Target, the XdhC-CoxI domain-containing protein from Halanaerobium: MRKNYLEKIIELKKEEIKLARAFIIKAKSSSPRNVGAEMLITENGETFGTIGGGTDEKTIIEKAINLIDEQRSEKIKLSLTRKEAADIGWVCGGQIEVFIQII

Starting antibody Fv: VH: EVQLVQSGAEVKKPGSSVKVSCKASGYTSTSYRTHWVRQAPGQGLEWIGEIRHKYGFTKYNQKFKDRATLTVDKSTSTAYMELSSLRSEDTAVYYCARIDTRSTPNYIDVWGQGTLVTVSS VL: DIQMTQSPSSVSASVGDRVTITCKASQSVGSRLAWYQQKPGKSPKLLIYKGNNLASGVPSRFSDSGSGTDFTLTISSLQPEDFATYFCQQSYFSPWTFGGGTKVEIK

In silico complex, binder last:
């Protein structure tokens, strides 16, 4: 568990800011080091950490904001472009499964 | 100091649309969200929705979801609210407002001067 | 939607009076409540946020108490510049909702 990440969660909860975590739970590629990559998303669209960036990160942030409003956690599947996969250390495109957890 | 300057008053006919602009001036790294609120004459305040500037994400009061469109032009620091299919009950002062998301992330601290929209036949 | 019931709708008071305005939420909003002051023909101004945090330039005669569903704005000694309409607003649930307002008038 990342110490700065937990401290950020505690700080935000004290301010009554609604939160979600997004983290990679499965990756269809040869690079296992990306499982467990995570970011924190606030109800205001601010983030701490990253899961790779690009268009898929925008999609995750938008979905997280909506799920925070619904107070609902969800697993989503994303297909990465070659560029997006390179941002997480892959040689070509692939698929990830991301869990968005309301916390 | 952040200031929000809105476009001028408008008179519209029922069934038409109006687009109100809200230009921010003054530098702040924390001006990421614009809210829109209206106030009918002699009435209270009603939240229309918000737009987050980074990706253009919007959230709408369900009452307005099918008639309101919020957009932002980051190059000019200008937010827009368009309300379509106007009715006489849409006559109101329309405000833009911003949040400093770092210090008061869920509290409006800057309001525009308001734009009176009058809908009459 | 969360209903914000504000009372009284108006009050007539003299300079120096203590004025109390209440705001009741239909569900708990924690401490995510703000108070705004609005003078005729002007946009609202933030007065108090997140419990008892005074906005910049707001005098100490203004205070807030409460949490959850019941909130109170107090003006301890009313001044001539305090004659205005006051609104509460919750920011916990979408859509954000405002109280109906309380007009404070000079007697």

The target site is largely acidic and comprises E15 to K18, E43 to E46, and the helical residues K58, I61, E62, I65 and D69. Binder residues are marked VH or VL, unmarked residues are the target's, and each chain is numbered sequentially. Every binding verdict, like every structure, comes from prediction rather than measurement. The starting design is the first reference.

## Candidate 1

Problem: What does VH R33E+R52Y+Y107K+I108M do?

Solution: It is expected to be a far weaker binder and is dropped. In the reference, VH R33 hydrogen-bonds to N44 and VH R52 to the E43 backbone, while the other two lack steady contacts. No reliable pose emerges, so repulsion of VH E33 by this acidic loop is only a possibility.

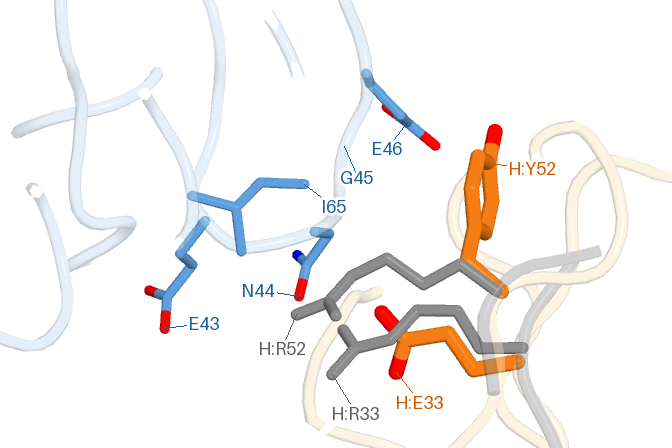
VH R33E+R52Y overlaid on the reference pose near E43, N44 and I65, with old side chains gray, new ones orange and target residues blue. Only one of the repeated predictions is pictured each time, with dashes for its possible hydrogen bonds; the description keeps to bonds found in a majority of the models.

## Candidate 2

Problem: How does VH N106L + VL Y92W compare?

Solution: Predicted binding is about unchanged, so the reference stays. VH L106 rests against I17, which the asparagine only grazed. VL W92 repeats the tyrosine's packing and backbone hydrogen bond with K18.

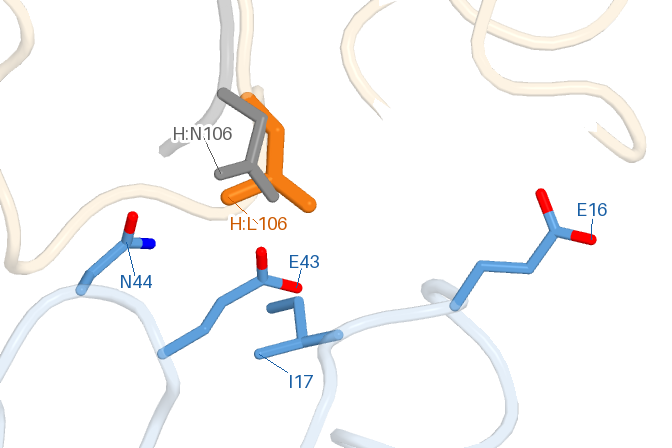
VH N106L beside I17, E43 and N44.

## Candidate 3

Problem: What follows from VH F57R+T101R+N106T + VL R32K?

Solution: A much weaker binder is expected, and the reference stands. The edits replace VH F57's ring against the target helix, VH T101's hydrogen bond to E46 and VL R32's salt bridge to E43. Any could matter, but the new pose is too uncertain to tell.

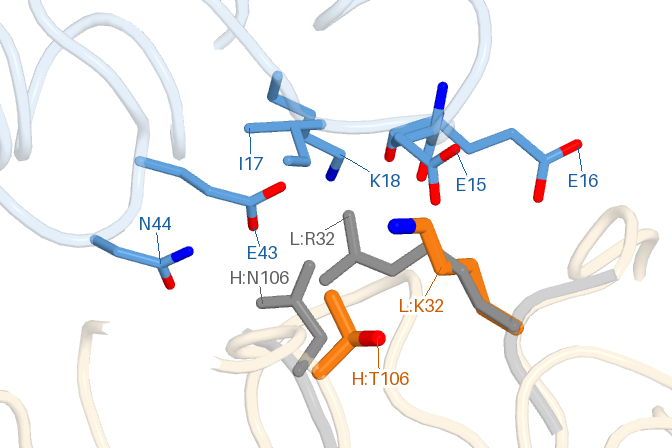
VH N106T + VL R32K overlaid on the reference pose near E16, I17 and E43.

## Candidate 4

Problem: How does VH K59N + VL Y92E fare?

Solution: It is expected to be a weaker binder and is set aside. Asparagine cannot reproduce VH K59's salt bridge with D69, and glutamate lacks the VL Y92 ring that lies against K18. Without a dependable pose, both explanations are inferences.

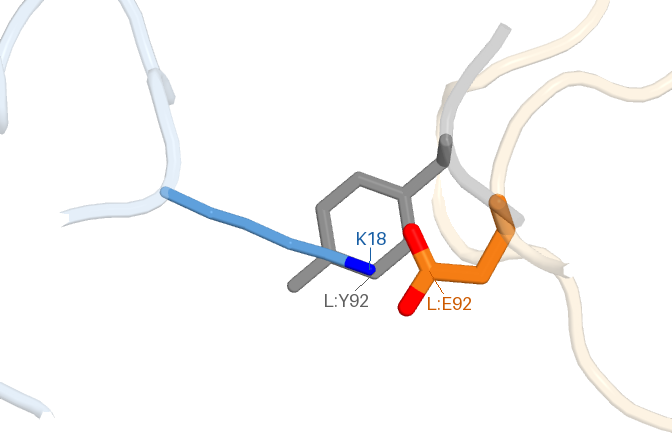
VL Y92E beside K18.

## Candidate 5

Problem: What comes of VH R33E+F57Y+N106M + VL S31W?

Solution: The prediction is a far weaker binder, so nothing carries forward. The reference has VH R33 bonding to N44, VH F57 against the helix and VL S31 bonding to E16. Disturbing all three patches may explain why no trustworthy pose remains.

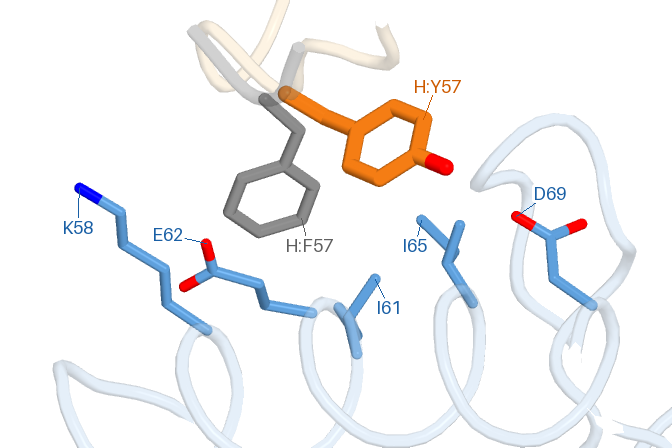
VH F57Y overlaid on the reference pose near K58, I61, E62 and I65.

## Candidate 6

Problem: What is the effect of VH N106W + VL S31M?

Solution: This pair is expected to give a weaker binder and is dropped. VL M31 loses both of the serine's hydrogen bonds to E16. VH W106, despite its bulk, only brushes E16 and E43, apparently offering little in return.

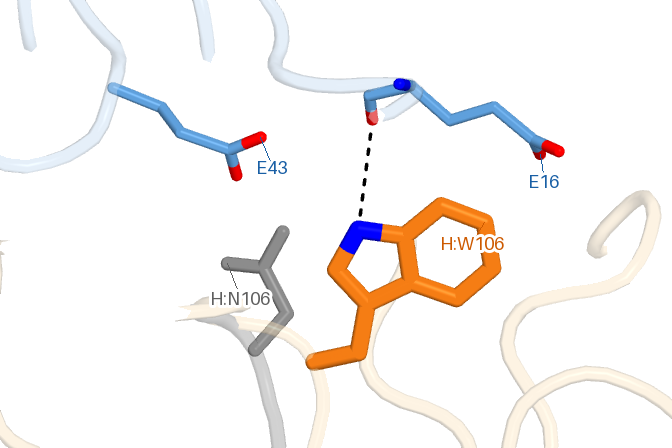
VH N106W near E16 and E43, with the reference overlaid on the new pose.

## Candidate 7

Problem: Where does VL G30K+Y92W lead?

Solution: It is expected to be a stronger binder and becomes the reference. VL W92 keeps the K18 contacts and also reaches E16, while VH N106 gains a hydrogen bond to E43. VL K30 hardly meets E16, though its charge may suit the acidic surroundings. Neither edit is tested alone.

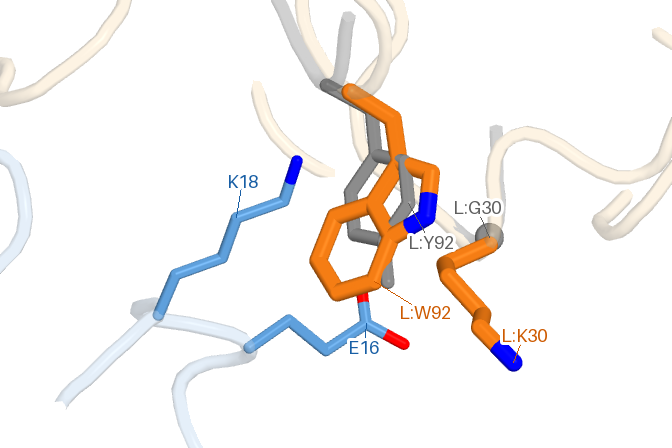
VL G30K+Y92W beside E16 and K18.

## Candidate 8

Problem: What happens with VH R52V + VL F93N?

Solution: A stronger binder is expected, and both edits carry forward. VL N93 hydrogen-bonds to K18, where phenylalanine had no steady contact. VH V52 gives up the arginine's hold on E43 and I65, but VL K30 and VL R32 settle against E16. These gains plausibly outweigh the losses.

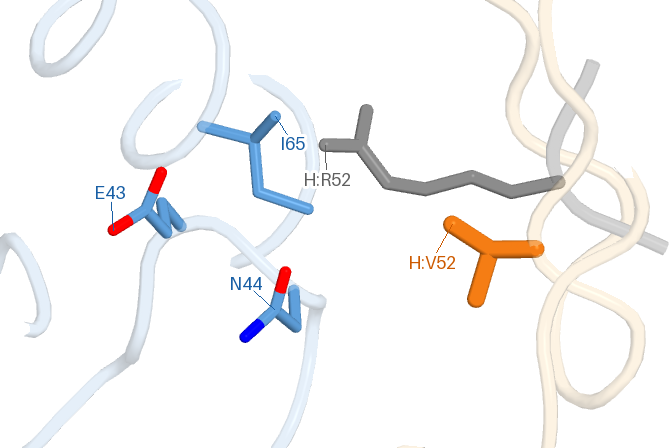
VH R52V near E43, N44 and I65.

## Candidate 9

Problem: What does VH K59N + VL K50D do?

Solution: It is expected to be a much weaker binder, leaving the reference in place. Both lysines form salt bridges, VH K59 with D69 and VL K50 with E15. The new pose is uncertain, but removing both and putting an acid near E15 is a likely cause.

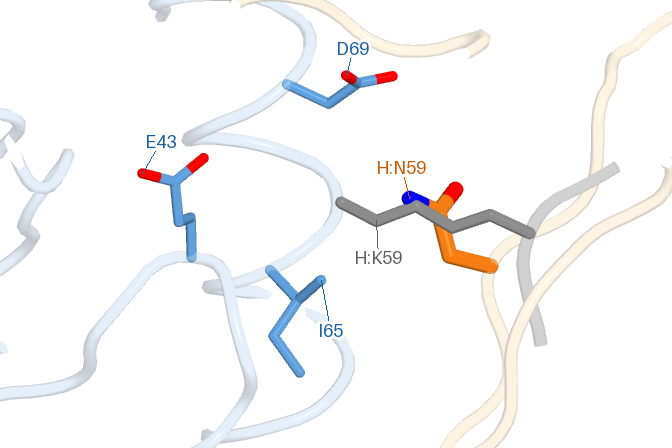
VH K59N near I65 and D69.

## Candidate 10

Problem: How does VH Y55V + VL N93D compare?

Solution: A far weaker binder is predicted, and neither edit stays. Valine probably cannot cover K58 and I61 as VH Y55 does. Aspartate might pair with K18, VL N93's partner, but also adds negative charge near acidic residues. No reliable pose separates these effects.

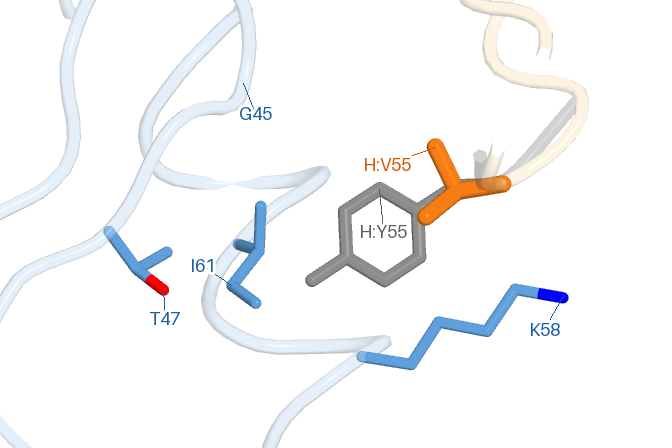
VH Y55V overlaid on the reference pose near K58 and I61.

## Candidate 11

Problem: What follows from VH P105H+N106R?

Solution: The pair is expected to make a weaker binder and is discarded. VH R106 gains a salt bridge to E43 and a hydrogen bond to N44. However, VH H105 loses the proline's light touch on I17 and N44, and VL K30 no longer packs against E16. The contacts do not clearly explain the decline.

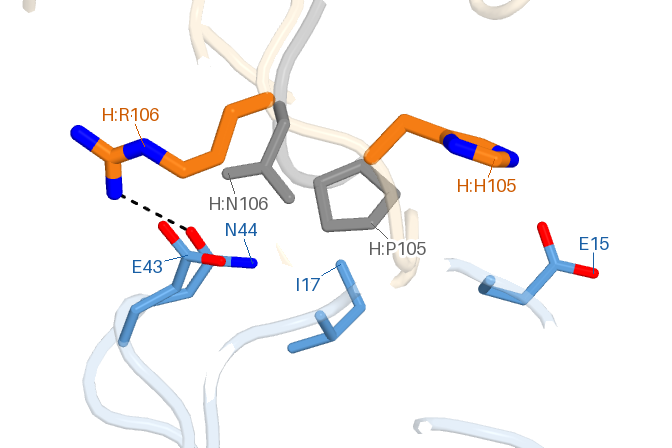
VH P105H+N106R near I17, E43 and N44.

## Candidate 12

Problem: How does VH R33Q+V52F+I99V+S103D fare?

Solution: Expected to be a stronger binder, it becomes the reference. VH F52 lies against G45, where the absence of a side chain may leave room for a ring. VH Q33 loses the hydrogen bond to N44, while unedited VH R102 gains a salt bridge with E46. VH V99 and VH D103 make no steady contact, and no single edit can take the credit.

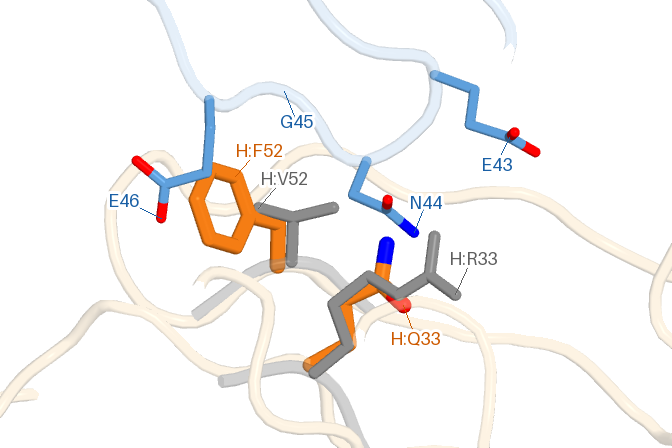
VH R33Q+V52F beside N44, G45 and E46.

## Candidate 13

Problem: What comes of VH N106R + VL R32K?

Solution: A weaker binder is expected, so the reference holds. VH R106 gains a salt bridge to E43, but VL K32 loses one. The VH R102 bridge to E46 and VH P105 packing against I17 also disappear, suggesting that the new contacts come at their neighbors' expense.

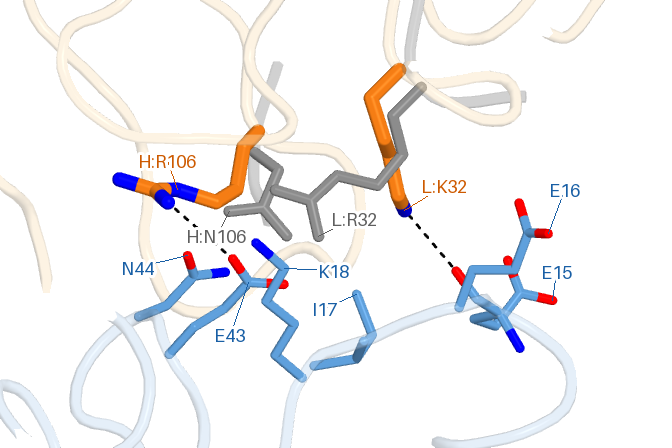
VH N106R + VL R32K near E15, E16, E43 and N44.

## Candidate 14

Problem: What is the effect of VH F52Y + VL W92Y?

Solution: It is expected to bind about equally well and is not adopted. VH Y52 stays against G45 and adds a hydrogen bond to E46, while VL Y92 keeps K18 but loses E16. The changes may cancel, or both may be minor.

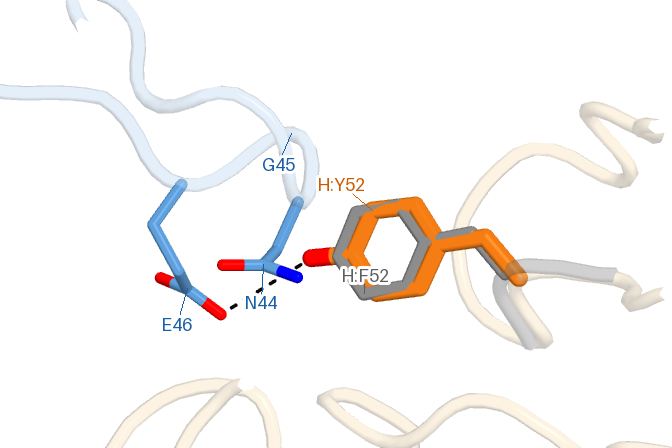
VH F52Y beside N44, G45 and E46.

## Candidate 15

Problem: What happens with VH S31D+Y55F + VL S31D+R32K?

Solution: The result is expected to be a weaker binder and is dropped. VH D31 replaces a hydrogen bond to E46 with a nearby like charge, VL D31 loses the backbone bond to E16, and VL K32 loses the E43 salt bridge. VH F55 preserves the tyrosine's contacts, so the other edits seem likelier causes.

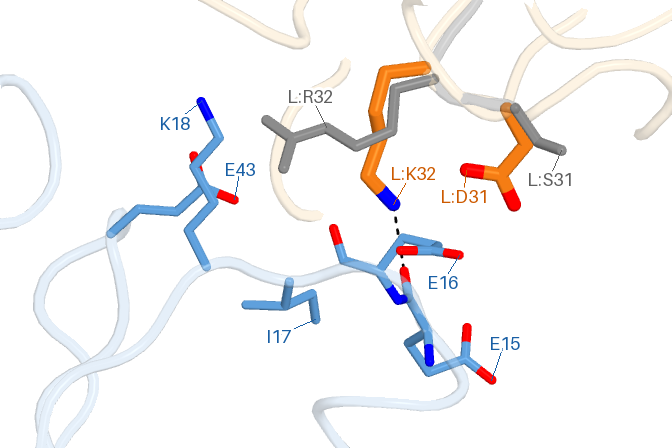
VL S31D+R32K near E15, E16 and E43.

## What the target wants

The best design combines candidates 7, 8 and 12, giving VH R33Q+R52F+I99V+S103D + VL G30K+Y92W+F93N. It has a confidently modelled interface and is expected to be a far stronger binder than the start.

Final design: VH: EVQLVQSGAEVKKPGSSVKVSCKASGYTSTSYQTHWVRQAPGQGLEWIGEIFHKYGFTKYNQKFKDRATLTVDKSTSTAYMELSSLRSEDTAVYYCARVDTRDTPNYIDVWGQGTLVTVSS VL: DIQMTQSPSSVSASVGDRVTITCKASQSVKSRLAWYQQKPGKSPKLLIYKGNNLASGVPSRFSDSGSGTDFTLTISSLQPEDFATYFCQQSWNSPWTFGGGTKVEIK

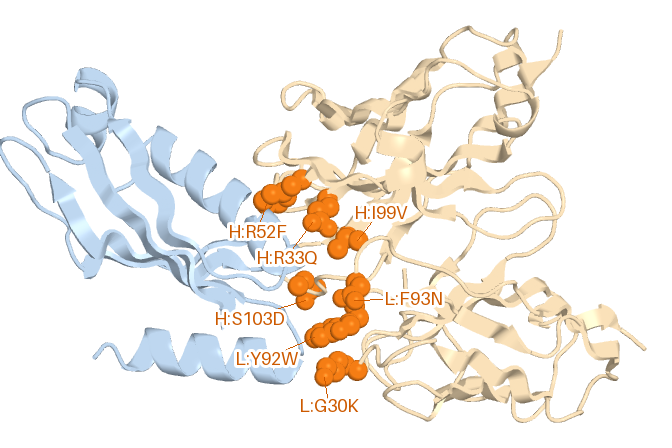
The final complex, with the target pale blue, the binder pale orange and side chains that differ from the start as orange spheres.

The predictions favor positive side chains aimed at particular acids: VH K59 at D69, VH R102 at E46, VL R32 at E43 and VL K50 at E15. They favor aromatic rings for packing, with VH Y55 and VH F57 on the helix, phenylalanine or tyrosine at VH 52 over G45, and VL W92 across E16 and K18. Small, neutral polar residues supply hydrogen bonds: VH S31 and VH T101 to E46, VH N106 to N44, VL S31 to E16 and VL N93 to K18.

Although edits are only tested in groups, the predictions argue against placing acids beside the target's glutamates, removing the rings on the helix, or exchanging VL R32 for lysine. Extra positive charge is not enough by itself: both candidates with VH R106 form a salt bridge there, yet are expected to be weaker binders.